# A minibinder against a flavodoxin-like fold protein

The target was a flavodoxin-like fold domain-containing protein from Pseudomonadota.

Target sequence: MTKTLVIVAHPDLENSRINAAWIDALSGLPGVTVHDLYEKYPSRVFDVEFEQGLVDEHDRIVLQFPFQWYSCPPLLKQWLDEVFTSGWAYGPNGHALEGRTLAIAVSTWSREADYQRDSRYGRSIEDLTSPFEVTALRVGMRYQPGFFLHSSGDYSDSELSENARQYQQFILEPY

Starting binder sequence: MLEEKKEELSSLFRQYIVLYNMNFYVKRNDSSEEGKKIVKALDEQIEILDEMIAKLRKEIKELENQ

Every structure and every effect on binding described here was predicted by computation, not measured.

## The binder's first helix

The first candidate made the replacement N29Q in the starting binder, whose Asn29 hydrogen-bonded to target Ser27. Predicted binding was about the same. Glutamine kept that bond, suggesting that either amide could reach the serine. The starting binder remained the template, the best design so far and the basis for the next candidate.

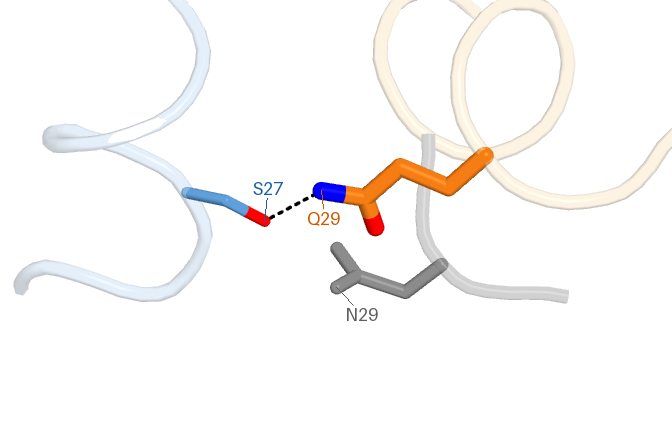
N29Q beside target Ser27, with the old side chain in gray, the new one in orange and target residues in blue. In every panel, a dashed line is a polar contact in that particular model; only those that persist from model to model count as bonds in the text.

I17V shortened binder Ile17, which lay against target Leu54, Glu57 and His58. This candidate came out behind in the prediction. Valine touched target Thr33 instead of those residues, so isoleucine's extra carbon probably helped it reach the end of the target helix.

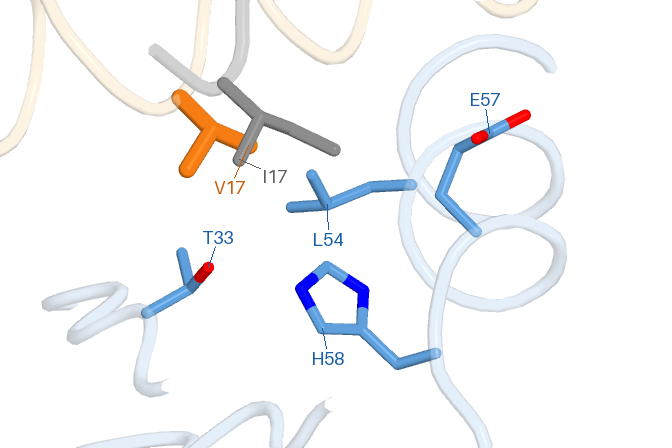
I17V with target Thr33, Leu54, Glu57 and His58.

F13H changed binder Phe13, whose ring rested on target Phe50, Gly53, Leu54 and Glu57. Predicted affinity fell sharply. Histidine retained only Phe50 and Gly53, and binder Ser10 lost its hydrogen bond to target Glu57. The smaller, more polar ring apparently covered this largely nonpolar patch poorly.

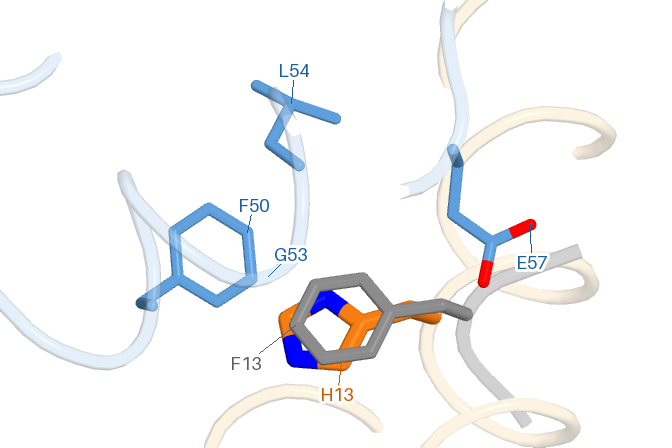
F13H with target Phe50, Gly53, Leu54 and Glu57.

I17Y put an aromatic ring where binder Ile17 met target Leu54, Glu57 and His58. Predicted binding was far weaker. The binder could not be placed reliably on the target, leaving the new contacts unknown, but tyrosine may have been too bulky for the space.

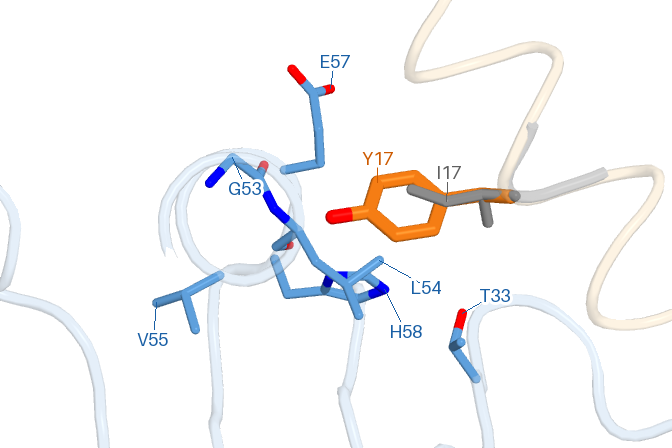
I17Y laid onto the template's pose, with target Thr33, Leu54, Glu57 and His58 among its neighbours.

## Salt bridges to target Asp24 and Glu49

R28Y replaced binder Arg28, which leaned on target Ile23 and formed a salt bridge with target Asp24. The replacement was predicted to diminish binding greatly. No dependable model of the complex emerged, though a neutral tyrosine could not have preserved the charge pair, a plausible cause.

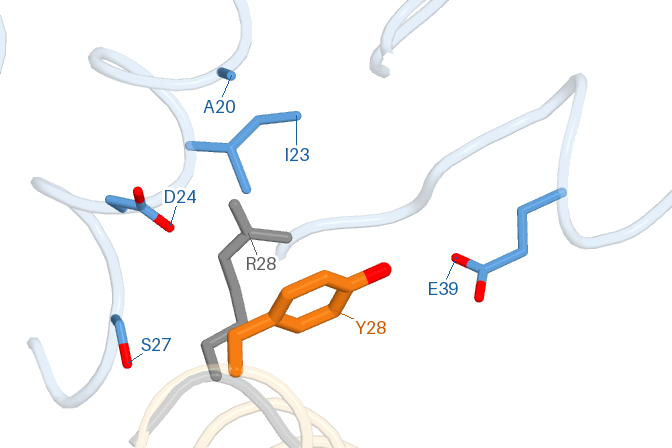
R28Y overlaid on the template's pose, near target Ile23, Asp24, Ser27 and Glu39.

On the binder's second helix, R57Y exchanged an arginine that lay against target Glu49 and paired with its charge. The candidate came out far behind in the prediction. Its position on the target was uncertain, so the loss of the salt bridge was only a likely explanation.

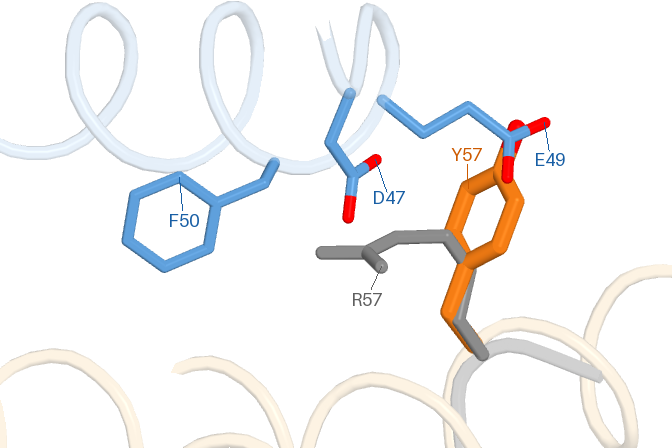
R57Y superimposed on the template's pose, with target Asp47, Glu49 and Phe50.

R28F set a purely nonpolar ring in place of binder Arg28, the partner of target Ile23 and Asp24. Predicted affinity fell steeply, and the docking was unreliable. Since tyrosine had fared similarly, the trouble probably lay in the missing charge or the rigid ring rather than in the hydroxyl.

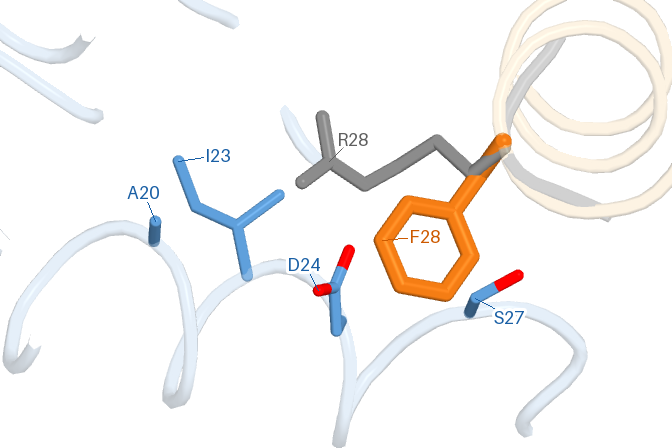
R28F laid onto the template's pose, with target Ala20, Ile23, Asp24 and Ser27.

## Around target Phe50 and Asp24

F13D introduced a carboxylate where binder Phe13 covered target Phe50, Gly53, Leu54 and Glu57. Predicted binding was much weaker, with no trustworthy arrangement of the two chains. Aspartate presumably gave up the ring's packing while bringing a negative charge close to Glu57.

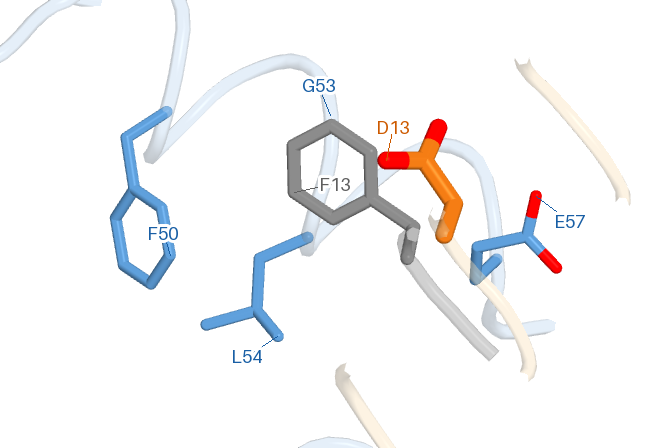
F13D with target Phe50, Gly53, Leu54 and Glu57.

F13Y added a hydroxyl to the same binder ring over target Phe50, Gly53, Leu54 and Glu57. This replacement was predicted to boost binding, and the candidate became the template. Tyr13 kept all those contacts and hydrogen-bonded to the backbone of target Phe50. Elsewhere, binder Tyr20 gained packing and a backbone hydrogen bond with target Val34, while binder Tyr16 lost its bond to target Lys40. Unlike histidine or aspartate, tyrosine preserved the six-membered ring, which probably let it add a polar contact without sacrificing packing.

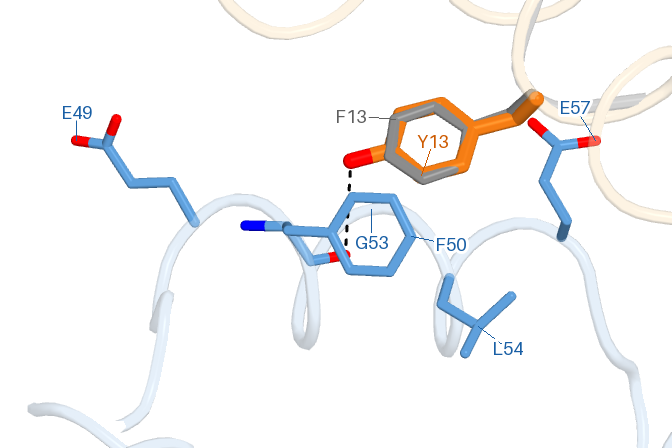
F13Y with target Glu49, Phe50, Gly53, Leu54 and Glu57.

R28F was then made on the Tyr13 template, again removing the binder arginine that met target Ile23 and Asp24. It came out far behind in the prediction and could not be docked with confidence. Tyr13 evidently did not make up for losing that arginine.

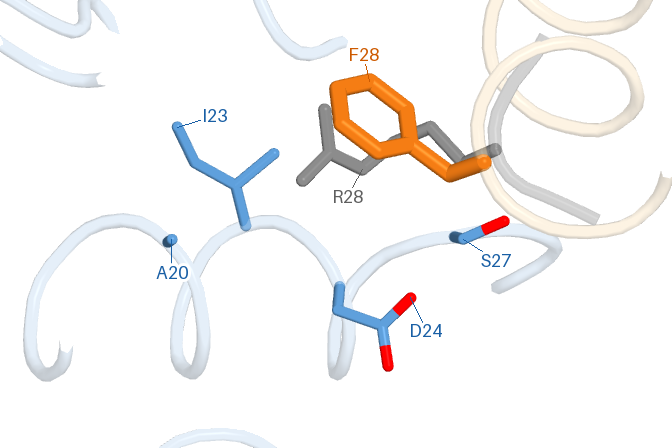
R28F with target Ala20, Ile23, Asp24 and Ser27.

D50Y replaced binder Asp50, a second-helix residue that only grazed target Lys40 and Phe50. Predicted affinity rose, and the template now carried both F13Y and D50Y. Binder Tyr50 settled against target Phe50 and hydrogen-bonded to target Asp47. The larger side chain likely spanned a gap, and removing a negative charge near Asp47 may also have helped.

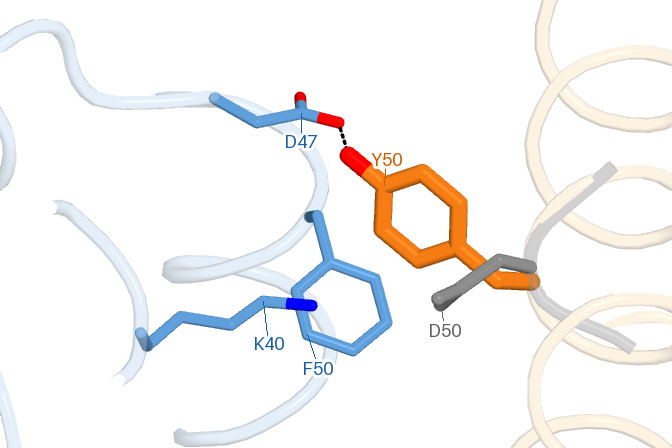
D50Y with target Lys40, Asp47 and Phe50.

## Polar side chains on both binder helices

R14Q neutralized binder Arg14, which formed a salt bridge with target Glu57. Predicted affinity held roughly steady, and the template kept its arginine. Glutamine scarcely reached Glu57, suggesting that this charge pair contributed little overall, as can happen when water competes for both partners.

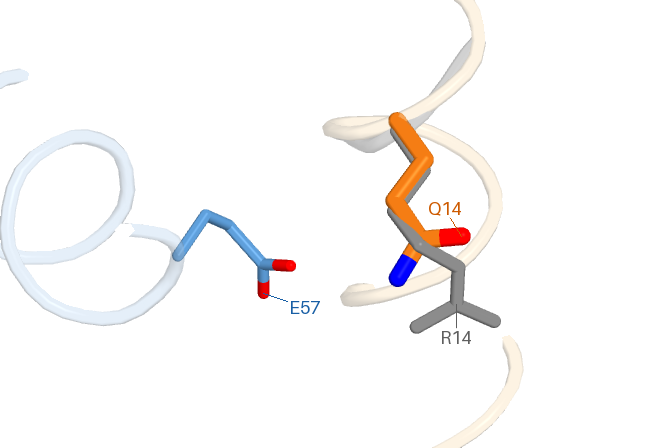
R14Q beside target Glu57.

N21Y enlarged binder Asn21, which hydrogen-bonded to the backbone of target Val32 and both touched and hydrogen-bonded to target Thr33. The replacement was predicted to diminish binding severely. Tyrosine lost those contacts and instead lay against target Gly28, bonding to its backbone. Binder Tyr20 and Arg28 also lost their packing against target Thr33 and Ile23, respectively, although binder Lys27 gained a salt bridge to target Glu39. The compact amide seemed to fit the target strand in a way the large ring could not.

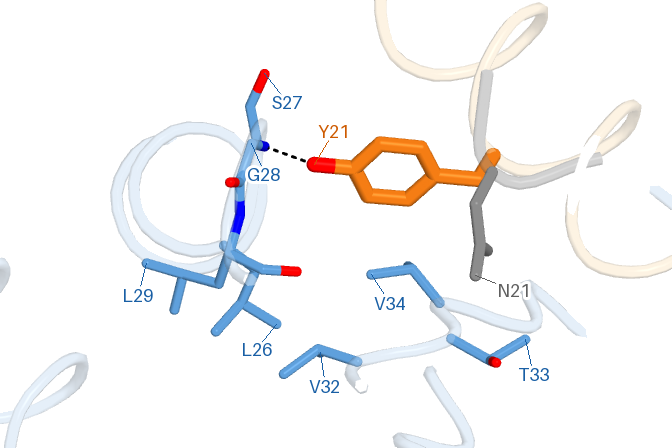
N21Y with target residues including Gly28, Val32 and Thr33.

N65A trimmed binder Asn65, near the end of the second helix, which had no lasting contact with the target. The candidate finished about level in the prediction and was not carried forward. Alanine made no steady contact either, consistent with a position outside the interface.

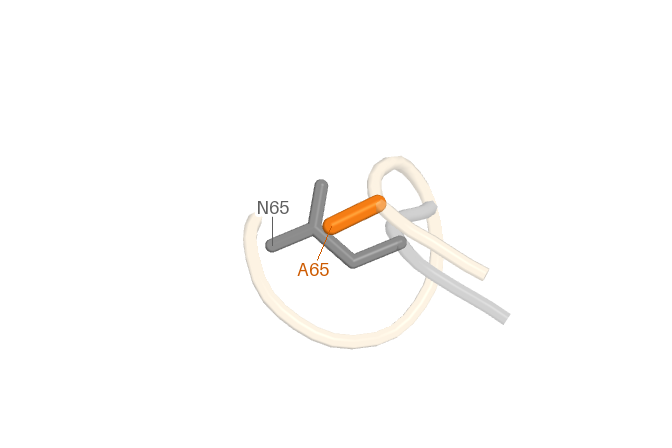
N65A, with no target residue near enough to be drawn.

## The patch at target Ile23 and Val34

F24L removed the ring of binder Phe24, which sat against target Ile23, Ser27 and Val34. Predicted binding was weaker. Of these, leucine reached only Val34, and reduced coverage of the patch was the likely cost. Contacts also shifted along the helix: binder Ile17 left target Glu57 and His58 for Thr33, and binder Tyr20 left Thr33. New hydrogen bonds from binder Tyr16 to target Lys40 and from binder Tyr20 to the target's Asp36 backbone apparently did not compensate.

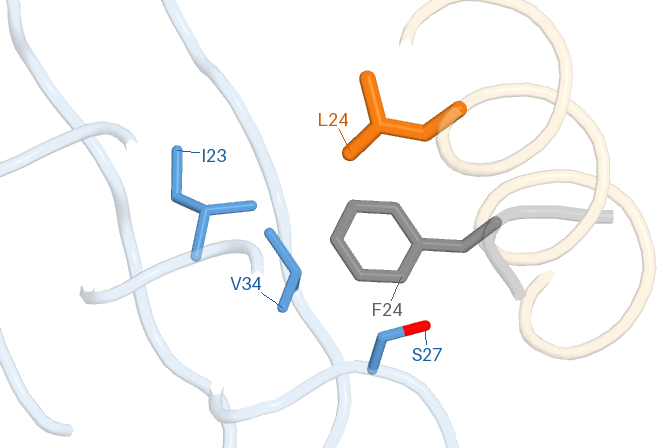
F24L with target Ile23, Ser27 and Val34.

F24Y gave a hydroxyl to binder Phe24, on the same patch of target Ile23, Ser27 and Val34. Predicted affinity was essentially unchanged, so the template stayed as it was. Tyrosine kept Ile23 and Val34, lost Ser27, and reached target Asp36 and Glu39, hydrogen-bonding to Asp36. Binder Ile17 and Tyr20 lost the same contacts as with leucine, which may have offset the gains.

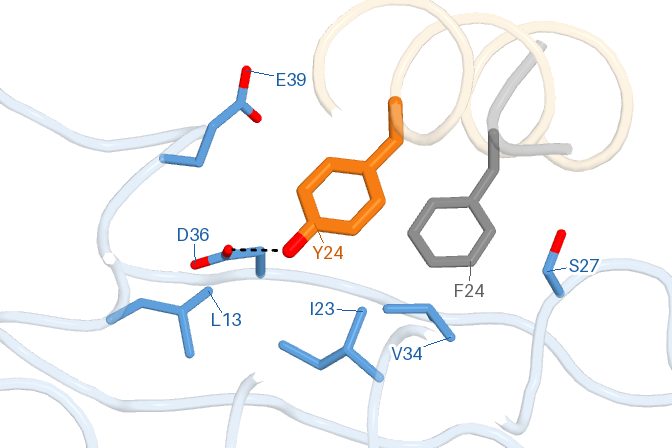
F24Y with target residues including Ile23, Ser27, Val34, Asp36 and Glu39.

## The whole interface

The best design carried F13Y and D50Y, and its predicted binding was far stronger than that of the starting binder.

Final binder sequence: MLEEKKEELSSLYRQYIVLYNMNFYVKRNDSSEEGKKIVKALDEQIEILYEMIAKLRKEIKELENQ

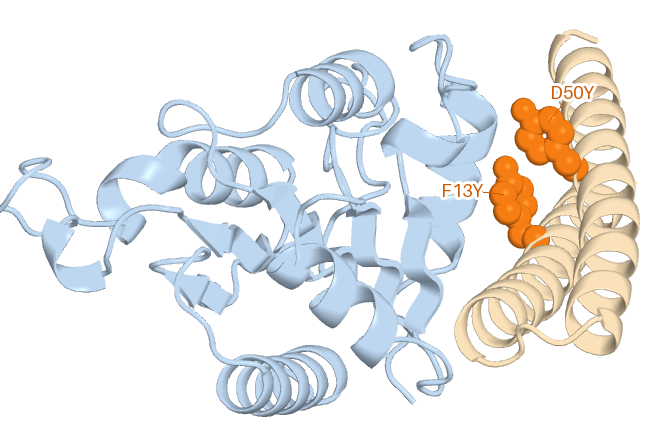
The final complex, with the target in pale blue, the binder in pale orange and the side chains from F13Y and D50Y as orange spheres.

The predictions favored aromatic packing around target Phe50, with tyrosines at binder positions 13 and 50 each supplying a hydrogen bond as well. Along the binder's first helix, they preferred isoleucine at 17 to the smaller valine or larger tyrosine, the compact asparagine at 21 against target Val32 and Thr33, and phenylalanine or tyrosine at 24 over target Ile23 and Val34. They also favored keeping binder Arg28 and Arg57 opposite target Asp24 and Glu49, with Arg57 additionally pairing with target Asp47 in the final model.

Binder positions 14 and 29 tolerated glutamine, and 65 tolerated alanine. The binder changes to avoid, according to the predictions, were smaller polar side chains at 13, leucine at 24, and aromatic rings at 17, 21, 28 or 57.